Fitting a nanobody to a MerR family transcriptional regulator

How does a protein grip a surface where acidic side chains lie beside hydrophobic ones? Covering the hydrocarbon releases water favorably, but a carboxylate stripped of water needs new partners. This mostly helical site on a MerR family transcriptional regulator from Pseudomonadota presents both kinds of surface.

The target sequence is: MENGNRLPQLAICILEEQTQVTLADLCHACAVHAERIIELVDIGLLEPRGREPARWRFSGASLQRARRALRLQRDIGVDLAGAALALELLDEIESLRARLRALGGE

The starting nanobody is: QVQLQESGGGLVQAGGSLRLSCAASGNLESINGMGWYRQAPGKEREFVAGIGRYGIAYYADSVKGRFTISRDNAKNTVYLQMNSLKPEDTAVYYCAVARPLLGLFRGAAAYWGQGTQVTVSS

Backbone model:
């Protein structure tokens, strides 16, 4: 096992965290109009860099989060506020489960 | 730090209207959500309405169609227009701000106002 090659992995993590995705990119990737993405930003599900929609930059994690919210609305029929709360709660559950694994693990 | 200054409460007859205002000052850089909670005697504080920086508003079911929230981002001020008031709306109304608007839905406001009394007589 190669054990001394940390710099490439760190560089990959940094690149994945870069905010390169625009509002137009998100709209295209999620097949929604800008109003839907603006709603996700306004409620706080997405937190882009930049103050105005034309200047927003999103991470790849934001893309995945947007897709999850939209799927919940489509598949289960919750409204946007409900989808956002559900994702927040699921994040908290995963955080609590990680803490329990740390406490219960060896 | 954030300071919240509420105004506009008072006594009104059922069916009447009031307009609440809340001006925020201080370091608002991370504050996206602004809104209102209320607490009647003997009850838990409950969400009334919230609005995000881009103008998307959310309402408790009990006030939909009667209350309207708005904000003036230049003044960092949120307003609650309360129409068709009922005795059940009697409560102390609290201005609240949160980092994401979502924080208001679960009572996780970053800062709270002192509250303003609204009394609706029948």
């Amino acid at each position: 096992m190669e054990n001394g090659n940390r710099l490439p992995q760190l560089a990959i993590c940094i690149l994945e965290e870069q905010t390169q995705v625009t509002l137009a990119d998100l709209c295209h990737a999620c097949a929604v109009h800008a109003e839907r993405i603006i709603e996700l930003v306004d409620i706080g599900l997405l937190e882009p860099r930049g103050r105005e929609p034309a200047r927003w930059r999103f991470s790849g994690a934001s893309l995945q989060r947007a897709r999850r919210a939209l799927r919940l609305q489509r598949d289960i029929g919750v409204d946007l506020a409900g989808a956002a709360l559900a994702l927040e709660l699921l994040d908290e559950i995963e955080s609590l489960r990680a803490r329990l694994r740390a406490l219960g693990g060896e | 730090q954030v300071q919240l200054q509420e105004s506009g409460g008072g006594l009104v007859q059922a069916g009447g209207s009031l307009r609440l205002s809340c001006a925020a000052s201080g370091n608002l850089e991370s504050i996206n959500g602004m809104g209102w909670y209320r607490q009647a005697p003997g009850k838990e504080r409950e969400f009334v309405a919230g609005i995000g920086r881009y103008g998307i508003a959310y309402y408790a079911d009990s006030v939909k169609g009667r209350f309207t929230i708005s904000r003036d981002n230049a003044k960092n001020t949120v307003y609650l227009q309360m129409n068709s008031l009922k005795p059940e709306d009697t409560a102390v109304y609290y201005c609240a701000v949160a980092r994401p608007l979502l924080g208001l839905f679960r009572g996780a406001a970053a800062y709270w106002g002192q509250g303003t009394q609204v009394t609706v007589s029948s």

Numbering runs sequentially along each chain, without an antibody scheme. All structures and binding outcomes here come from computation rather than experiment.

Initially, the binder's CDR2 loop gathers around target Asp42, while CDR3 covers target Ile43, Ala81, Ala84 and Glu88. Each round makes substitutions in the incumbent, the best binder so far.

Round 1. Let's talk about p.Ile56Thr. Binder Ile56 rests against target Glu39 and Asp42, hydrogen-bonding to the latter through its backbone. The substitution helps predicted binding and is carried forward. Threonine keeps those contacts and adds a side-chain hydrogen bond to Asp42, while binder Tyr54 gains target Pro53. The hydroxyl probably suits the carboxylate better than hydrocarbon does.

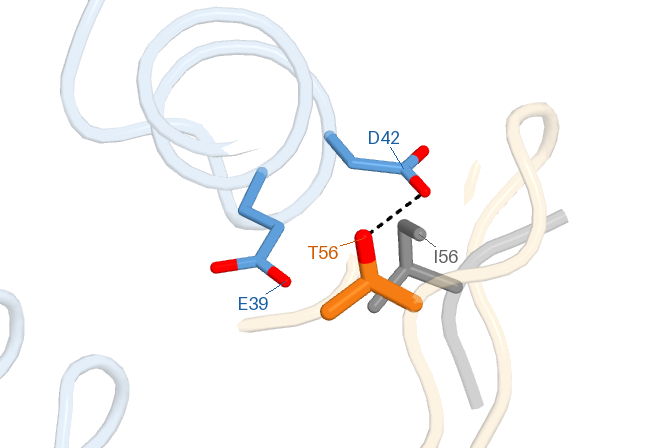
Binder p.Ile56Thr is shown with the old side chain gray, the new one orange, and target Glu39 and Asp42 blue. The close-ups each come from a single predicted structure, whose polar contacts are dashed; only those that persist from model to model count as bonds in the text.

Round 2. The substitutions p.Gly52Lys and p.Pro100Ile replace a glycine that grazes target Asp42 and a proline that grazes target Ile43 and Gly44. Together they make for a far worse predicted binder, and the incumbent stays. No reliable pose emerges. Lysine may crowd CDR2, but the two effects cannot be separated.

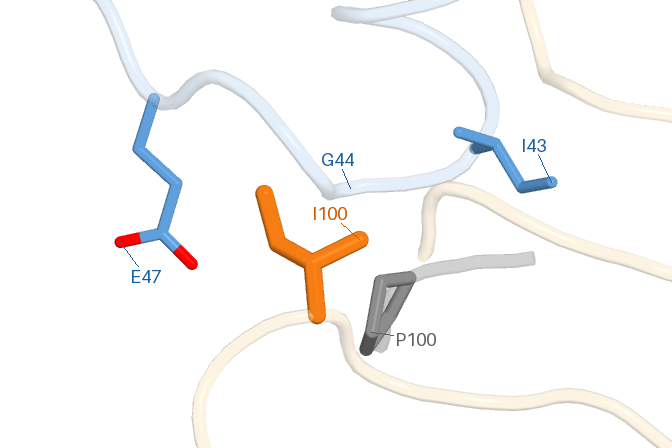
Binder p.Pro100Ile is overlaid on the earlier pose, beside target Ile43, Gly44 and Glu47.

Round 3. Here p.Tyr54Arg accompanies p.Leu101Ser. The tyrosine lies against target Ile38, Val41, Asp42, Pro53 and Trp56, and the leucine against target Ile43. The computed verdict is strongly detrimental, so both are dropped. The variant cannot be placed with confidence, plausibly because both loops lose hydrophobic surface.

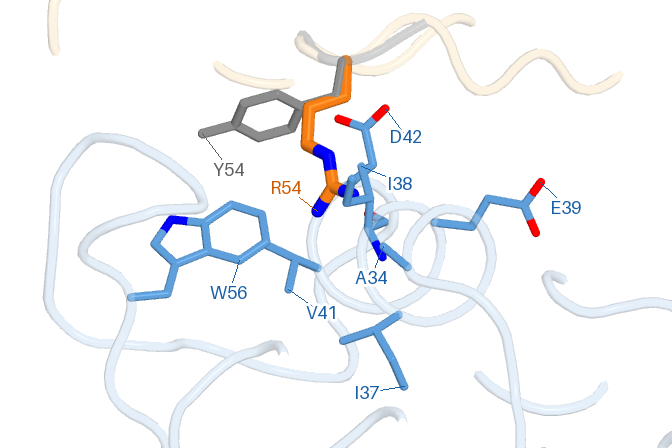
Binder p.Tyr54Arg is overlaid on the earlier pose, near target Ile38, Val41, Asp42 and Trp56.

Round 4. The pair p.Thr56Ile and p.Leu101Met alters the threonine bonded to target Asp42 and the leucine touching target Ile43. Under these substitutions, predicted binding is worse, and neither is kept. Methionine still touches Ile43, but Asp42 loses its bonds to the hydroxyl and to binder Gly55, and binder Tyr54 leaves target Pro53. Undoing round 1 probably explains much of the decline.

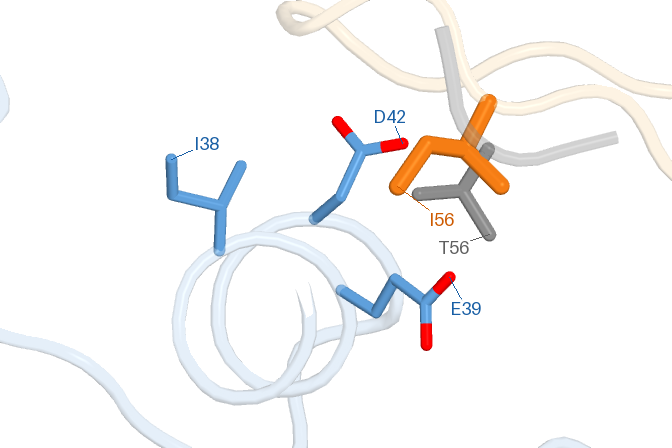
Binder p.Thr56Ile appears with target Ile38, Glu39 and Asp42.

Round 5. Consider p.Tyr54Arg alone, replacing the ring that lies against target Val41, Pro53 and Trp56. It greatly hurts predicted binding, and the incumbent stands. Again there is no trustworthy pose, so this substitution could account for round 3 by itself. A flexible cation is probably a poor match for this largely nonpolar patch.

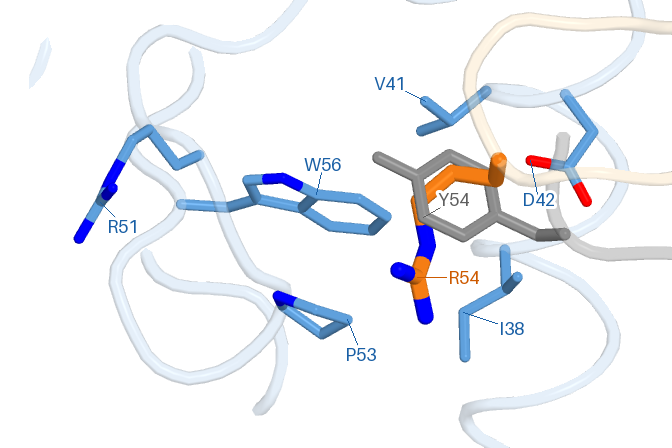
Binder p.Tyr54Arg appears with target Val41, Asp42, Arg51, Pro53 and Trp56.

Round 6. Next come p.Tyr58Phe, whose tyrosine contacts target Ile43 and Ala81, and p.Pro100Val, whose proline skims target Ile43 and Gly44. They make for a better predicted binder, which becomes the incumbent. Phenylalanine retains only Ala81, valine settles against Gly44, and binder Arg53 approaches the similarly charged target Arg51. Shedding a hydroxyl near hydrocarbon or freeing the CDR3 backbone might help, though neither change is isolated.

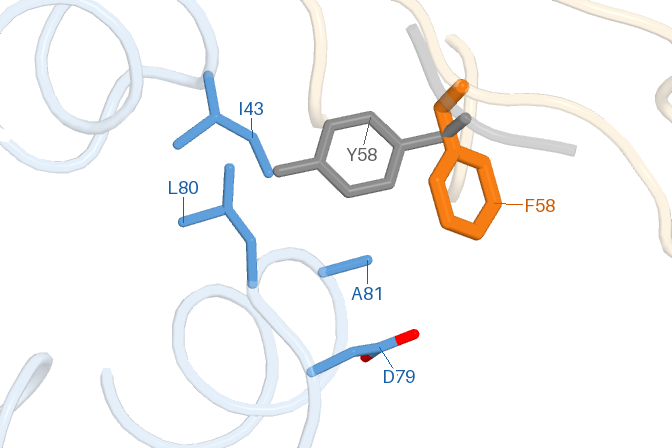
Binder p.Tyr58Phe appears with target Ile43, Leu80 and Ala81.

Round 7. In CDR3, p.Leu102Ile changes a residue touching target Ile43, Ala84 and Glu88, while p.Arg106Lys changes one touching target Leu85 and salt-bridging Glu88. The computed verdict is inconsequential, and the incumbent remains. Isoleucine trades Ala84 and Glu88 for Leu85 but keeps a backbone hydrogen bond to Ile43. Lysine preserves the salt bridge, so the essential chemistry seems intact.

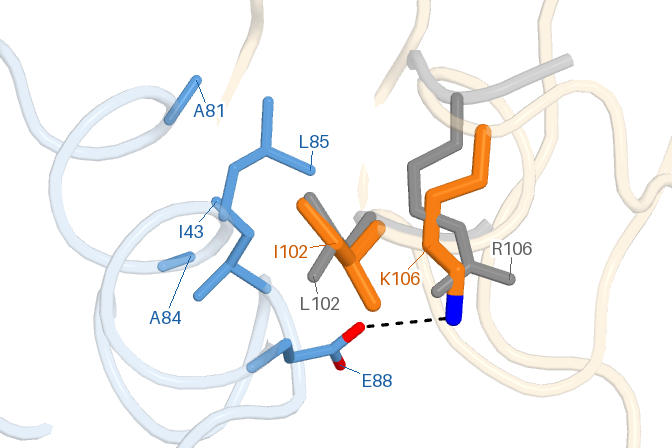
Binder p.Leu102Ile and p.Arg106Lys appear with target Ile43, Ala84, Leu85 and Glu88.

Round 8. The substitution p.Gly103Ala adds a methyl group to a CDR3 residue with no lasting target contact. Under it, predicted binding is essentially unaffected, so glycine stays. Alanine finds no partner either, which probably explains the result. Binder Arg53 moves away from target Arg51 without evident benefit.

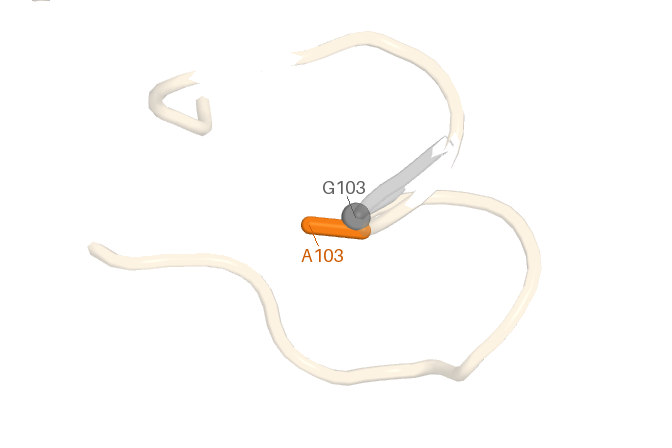
Binder p.Gly103Ala appears with no target residue near enough to draw.

Round 9. Let's talk about p.Ala57Thr and p.Phe105Leu. The alanine has no persistent target contact, and the phenylalanine leans on target Ala81. The pair helps predicted binding and joins the incumbent. Threonine remains unengaged, and leucine only brushes target Ile43 and Ala81. However, binder Tyr54 gains target Arg51, binder Val100 gains Ile43, and binder Leu101 forms a backbone-to-backbone hydrogen bond with target Asp42. The loops may be seating better, though neither substitution can claim sole credit.

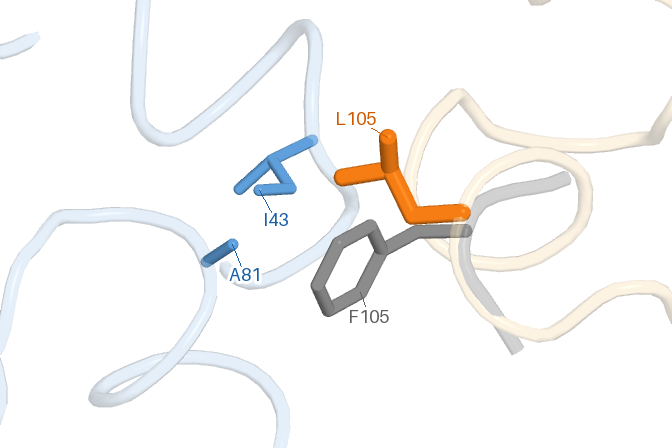
Binder p.Phe105Leu appears with target Ile43 and Ala81.

Round 10. On this incumbent, p.Tyr54Arg replaces a ring touching target Val41, Asp42, Arg51, Pro53 and Trp56. It makes for a worse predicted binder and is discarded. Arginine retains the hydrogen bonds to Asp42 and the Arg51 backbone, but loses the packing against Val41 and Arg51. This suggests that the ring's fit matters beyond those bonds.

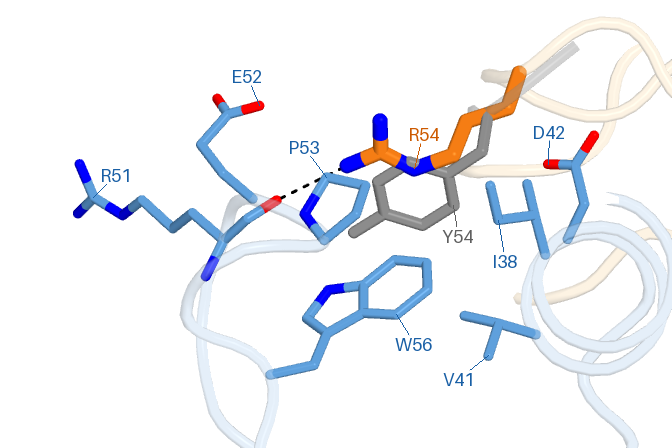
Binder p.Tyr54Arg is drawn among target Val41, Asp42, Arg51, Pro53 and Trp56.

Round 11. The substitutions p.Thr56Tyr and p.Leu101Phe replace two hydrogen-bond partners of target Asp42. With both in place, predicted binding is worse, and the incumbent holds. Tyrosine reaches target Ile43 and Leu80, and phenylalanine also touches Ile43, but the threonine's side-chain bond and the leucine's backbone bond disappear. Extra packing apparently fails to repay that loss.

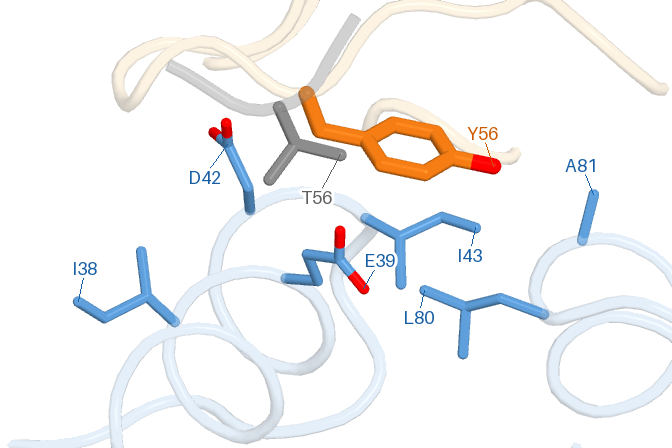
Binder p.Thr56Tyr appears with target Glu39, Asp42, Ile43 and Leu80.

Round 12. With p.Gly52Leu, a branched side chain enters where glycine just reaches target Asp42. The computed verdict is strongly detrimental, so glycine is retained. Leucine contacts target Asp42 and Ile43, but binder Tyr54 loses its packing against target Arg51 and Pro53. The bulk probably displaces CDR2, as lysine may in round 2.

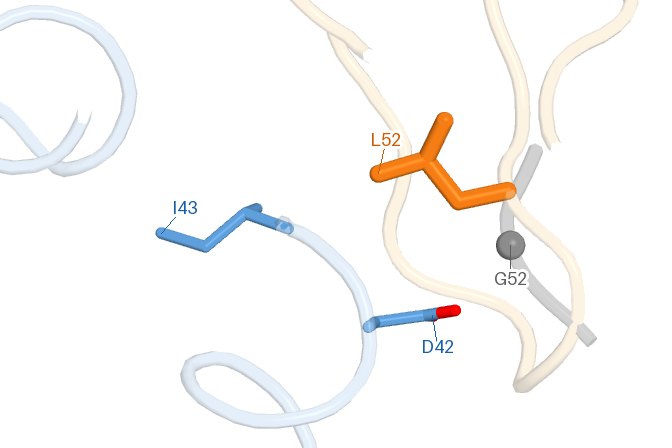
Binder p.Gly52Leu appears with target Asp42 and Ile43.

Round 13. Consider p.Gly55Arg with p.Leu102Tyr. The glycine's backbone bonds to target Asp42, while the leucine bonds to the backbone of target Ile43 and touches target Ala84. The pair leaves predicted binding about the same and is not adopted. Both backbone bonds survive, which may explain the tolerance. The new tyrosine adds target Leu85 and a hydrogen bond to target Glu88, while binder Tyr54 loses packing against target Arg51.

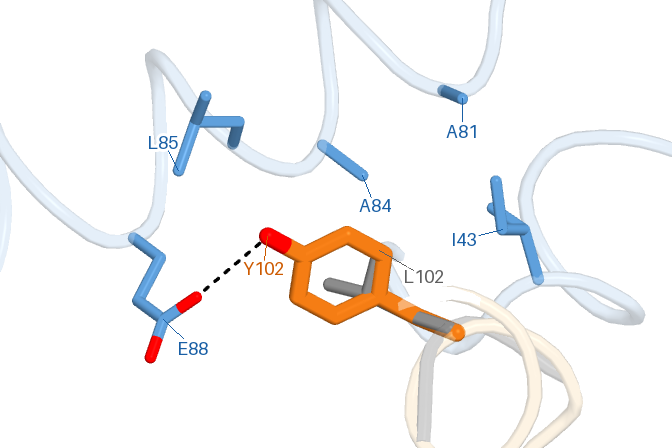
Binder p.Leu102Tyr appears with target Ile43, Ala84, Leu85 and Glu88.

Round 14. In CDR2, p.Arg53Phe removes the positive charge near target Arg51, and p.Tyr54Ser removes the ring against target Val41, Pro53 and Trp56. They make for a worse predicted binder and are set aside. Phenylalanine lies against Arg51, while serine keeps only the backbone bond to target Asp42. Losing tyrosine is the likelier cause, given rounds 5 and 10, but the pair cannot prove it.

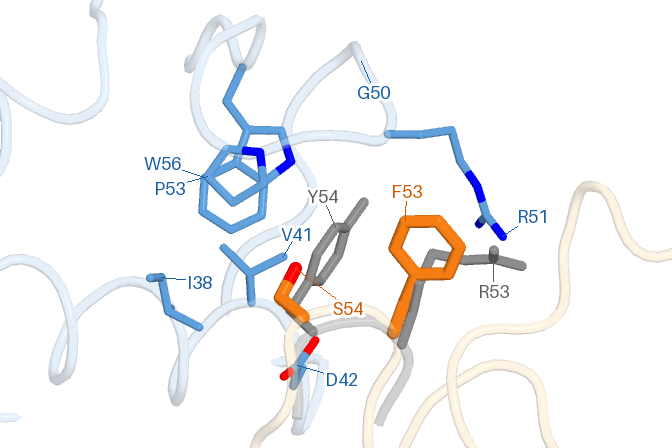
Binder p.Arg53Phe and p.Tyr54Ser appear with target Val41, Asp42, Arg51, Pro53 and Trp56.

Round 15. Now p.Tyr54Glu replaces that same ring, and p.Thr56Val removes the hydroxyl bonded to target Asp42. The computed verdict is strongly detrimental, leaving the incumbent in place. Glutamate touches target Ile38, Asp42, Pro53 and Trp56 but loses Val41 and Arg51. Valine cannot make threonine's side-chain bond, and binder Leu101 loses its backbone bond. Asp42 thus has fewer partners and an acidic neighbor, probably a costly combination.

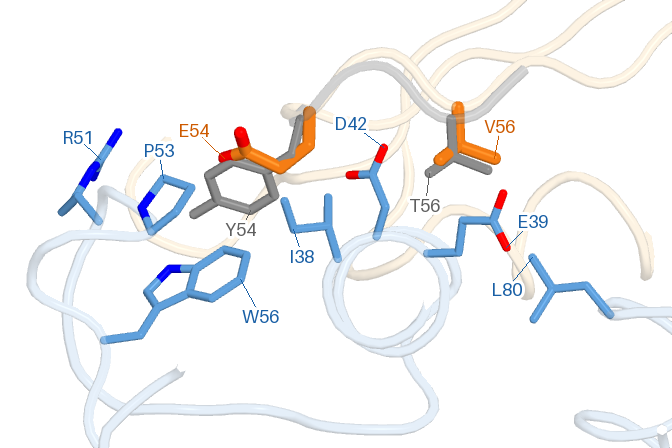
Binder p.Tyr54Glu and p.Thr56Val appear with target Glu39, Asp42, Pro53 and Trp56.

Round 16. The substitution p.Leu102Gly deletes a side chain resting on target Ile43 and Ala84. Under it, predicted binding is about unchanged, and leucine stays. Glycine preserves the backbone bond to Ile43, and binder Asn32 gains a hydrogen bond to target Asp42. Together with rounds 7 and 13, this suggests that the position works mainly through its backbone.

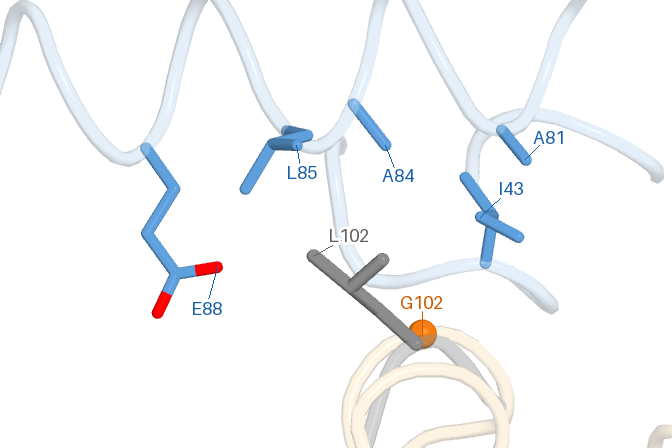
Binder p.Leu102Gly appears with target Ile43, Ala84, Leu85 and Glu88.

Round 17. Let's talk about p.Thr56Ser and p.Leu101Phe, both at residues hydrogen-bonded to target Asp42. They greatly hurt predicted binding and are rejected. Serine keeps threonine's contacts, whereas phenylalanine exchanges the backbone bond for packing against target Asp42 and Ile43. Binder Arg99 loses its salt bridge to target Glu47, and binder Val100 leaves Ile43. The ring may unseat CDR3, although a role for threonine's missing methyl cannot be excluded.

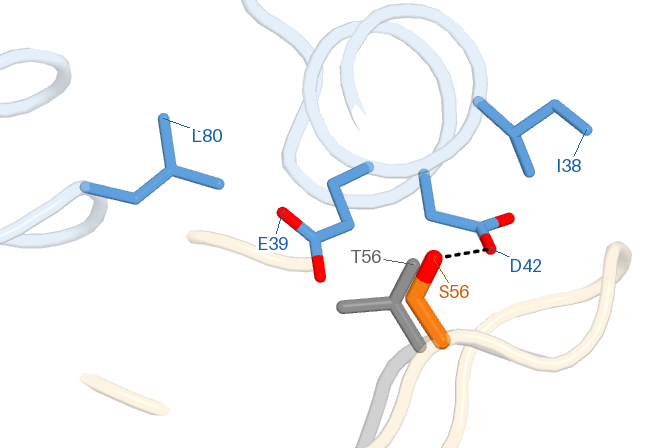
Binder p.Thr56Ser appears with target Ile38, Glu39, Asp42 and Leu80.

The best design overall is the incumbent from round 9, carrying p.Ile56Thr, p.Ala57Thr, p.Tyr58Phe, p.Pro100Val and p.Phe105Leu. Its interface is confidently modelled, and its predicted binding is far better than the starting nanobody's.

Its sequence is: QVQLQESGGGLVQAGGSLRLSCAASGNLESINGMGWYRQAPGKEREFVAGIGRYGTTFYADSVKGRFTISRDNAKNTVYLQMNSLKPEDTAVYYCAVARVLLGLLRGAAAYWGQGTQVTVSS

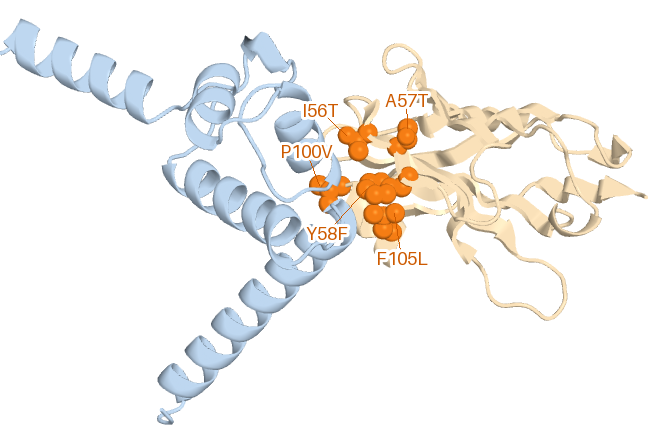
The whole final complex shows the target in pale blue and the binder in pale orange, with side chains that differ from the start as orange spheres.

The predictions favor a binder that surrounds target Asp42 with hydrogen bonds, using the backbones of binder residues 53 to 56 and 101 and the hydroxyl of Thr56. They favor a tyrosine at binder position 54 to cover target Val41, Arg51, Pro53 and Trp56, and glycine at binder position 52, where room appears scarce.

Nearby, nonpolar binder Phe58 and Val100 flank target Ile43, although their predicted benefit is known only as a pair, as is that of binder Thr57 and Leu105. Binder Arg99 and Arg106 supply positive partners for target Glu47 and Glu88, while binder position 102 tolerates varied side chains with its backbone bond intact. The predictions argue against bulk at binder position 52, charged or small replacements for Tyr54, and combinations at 56 and 101 that give up hydrogen bonds for extra packing.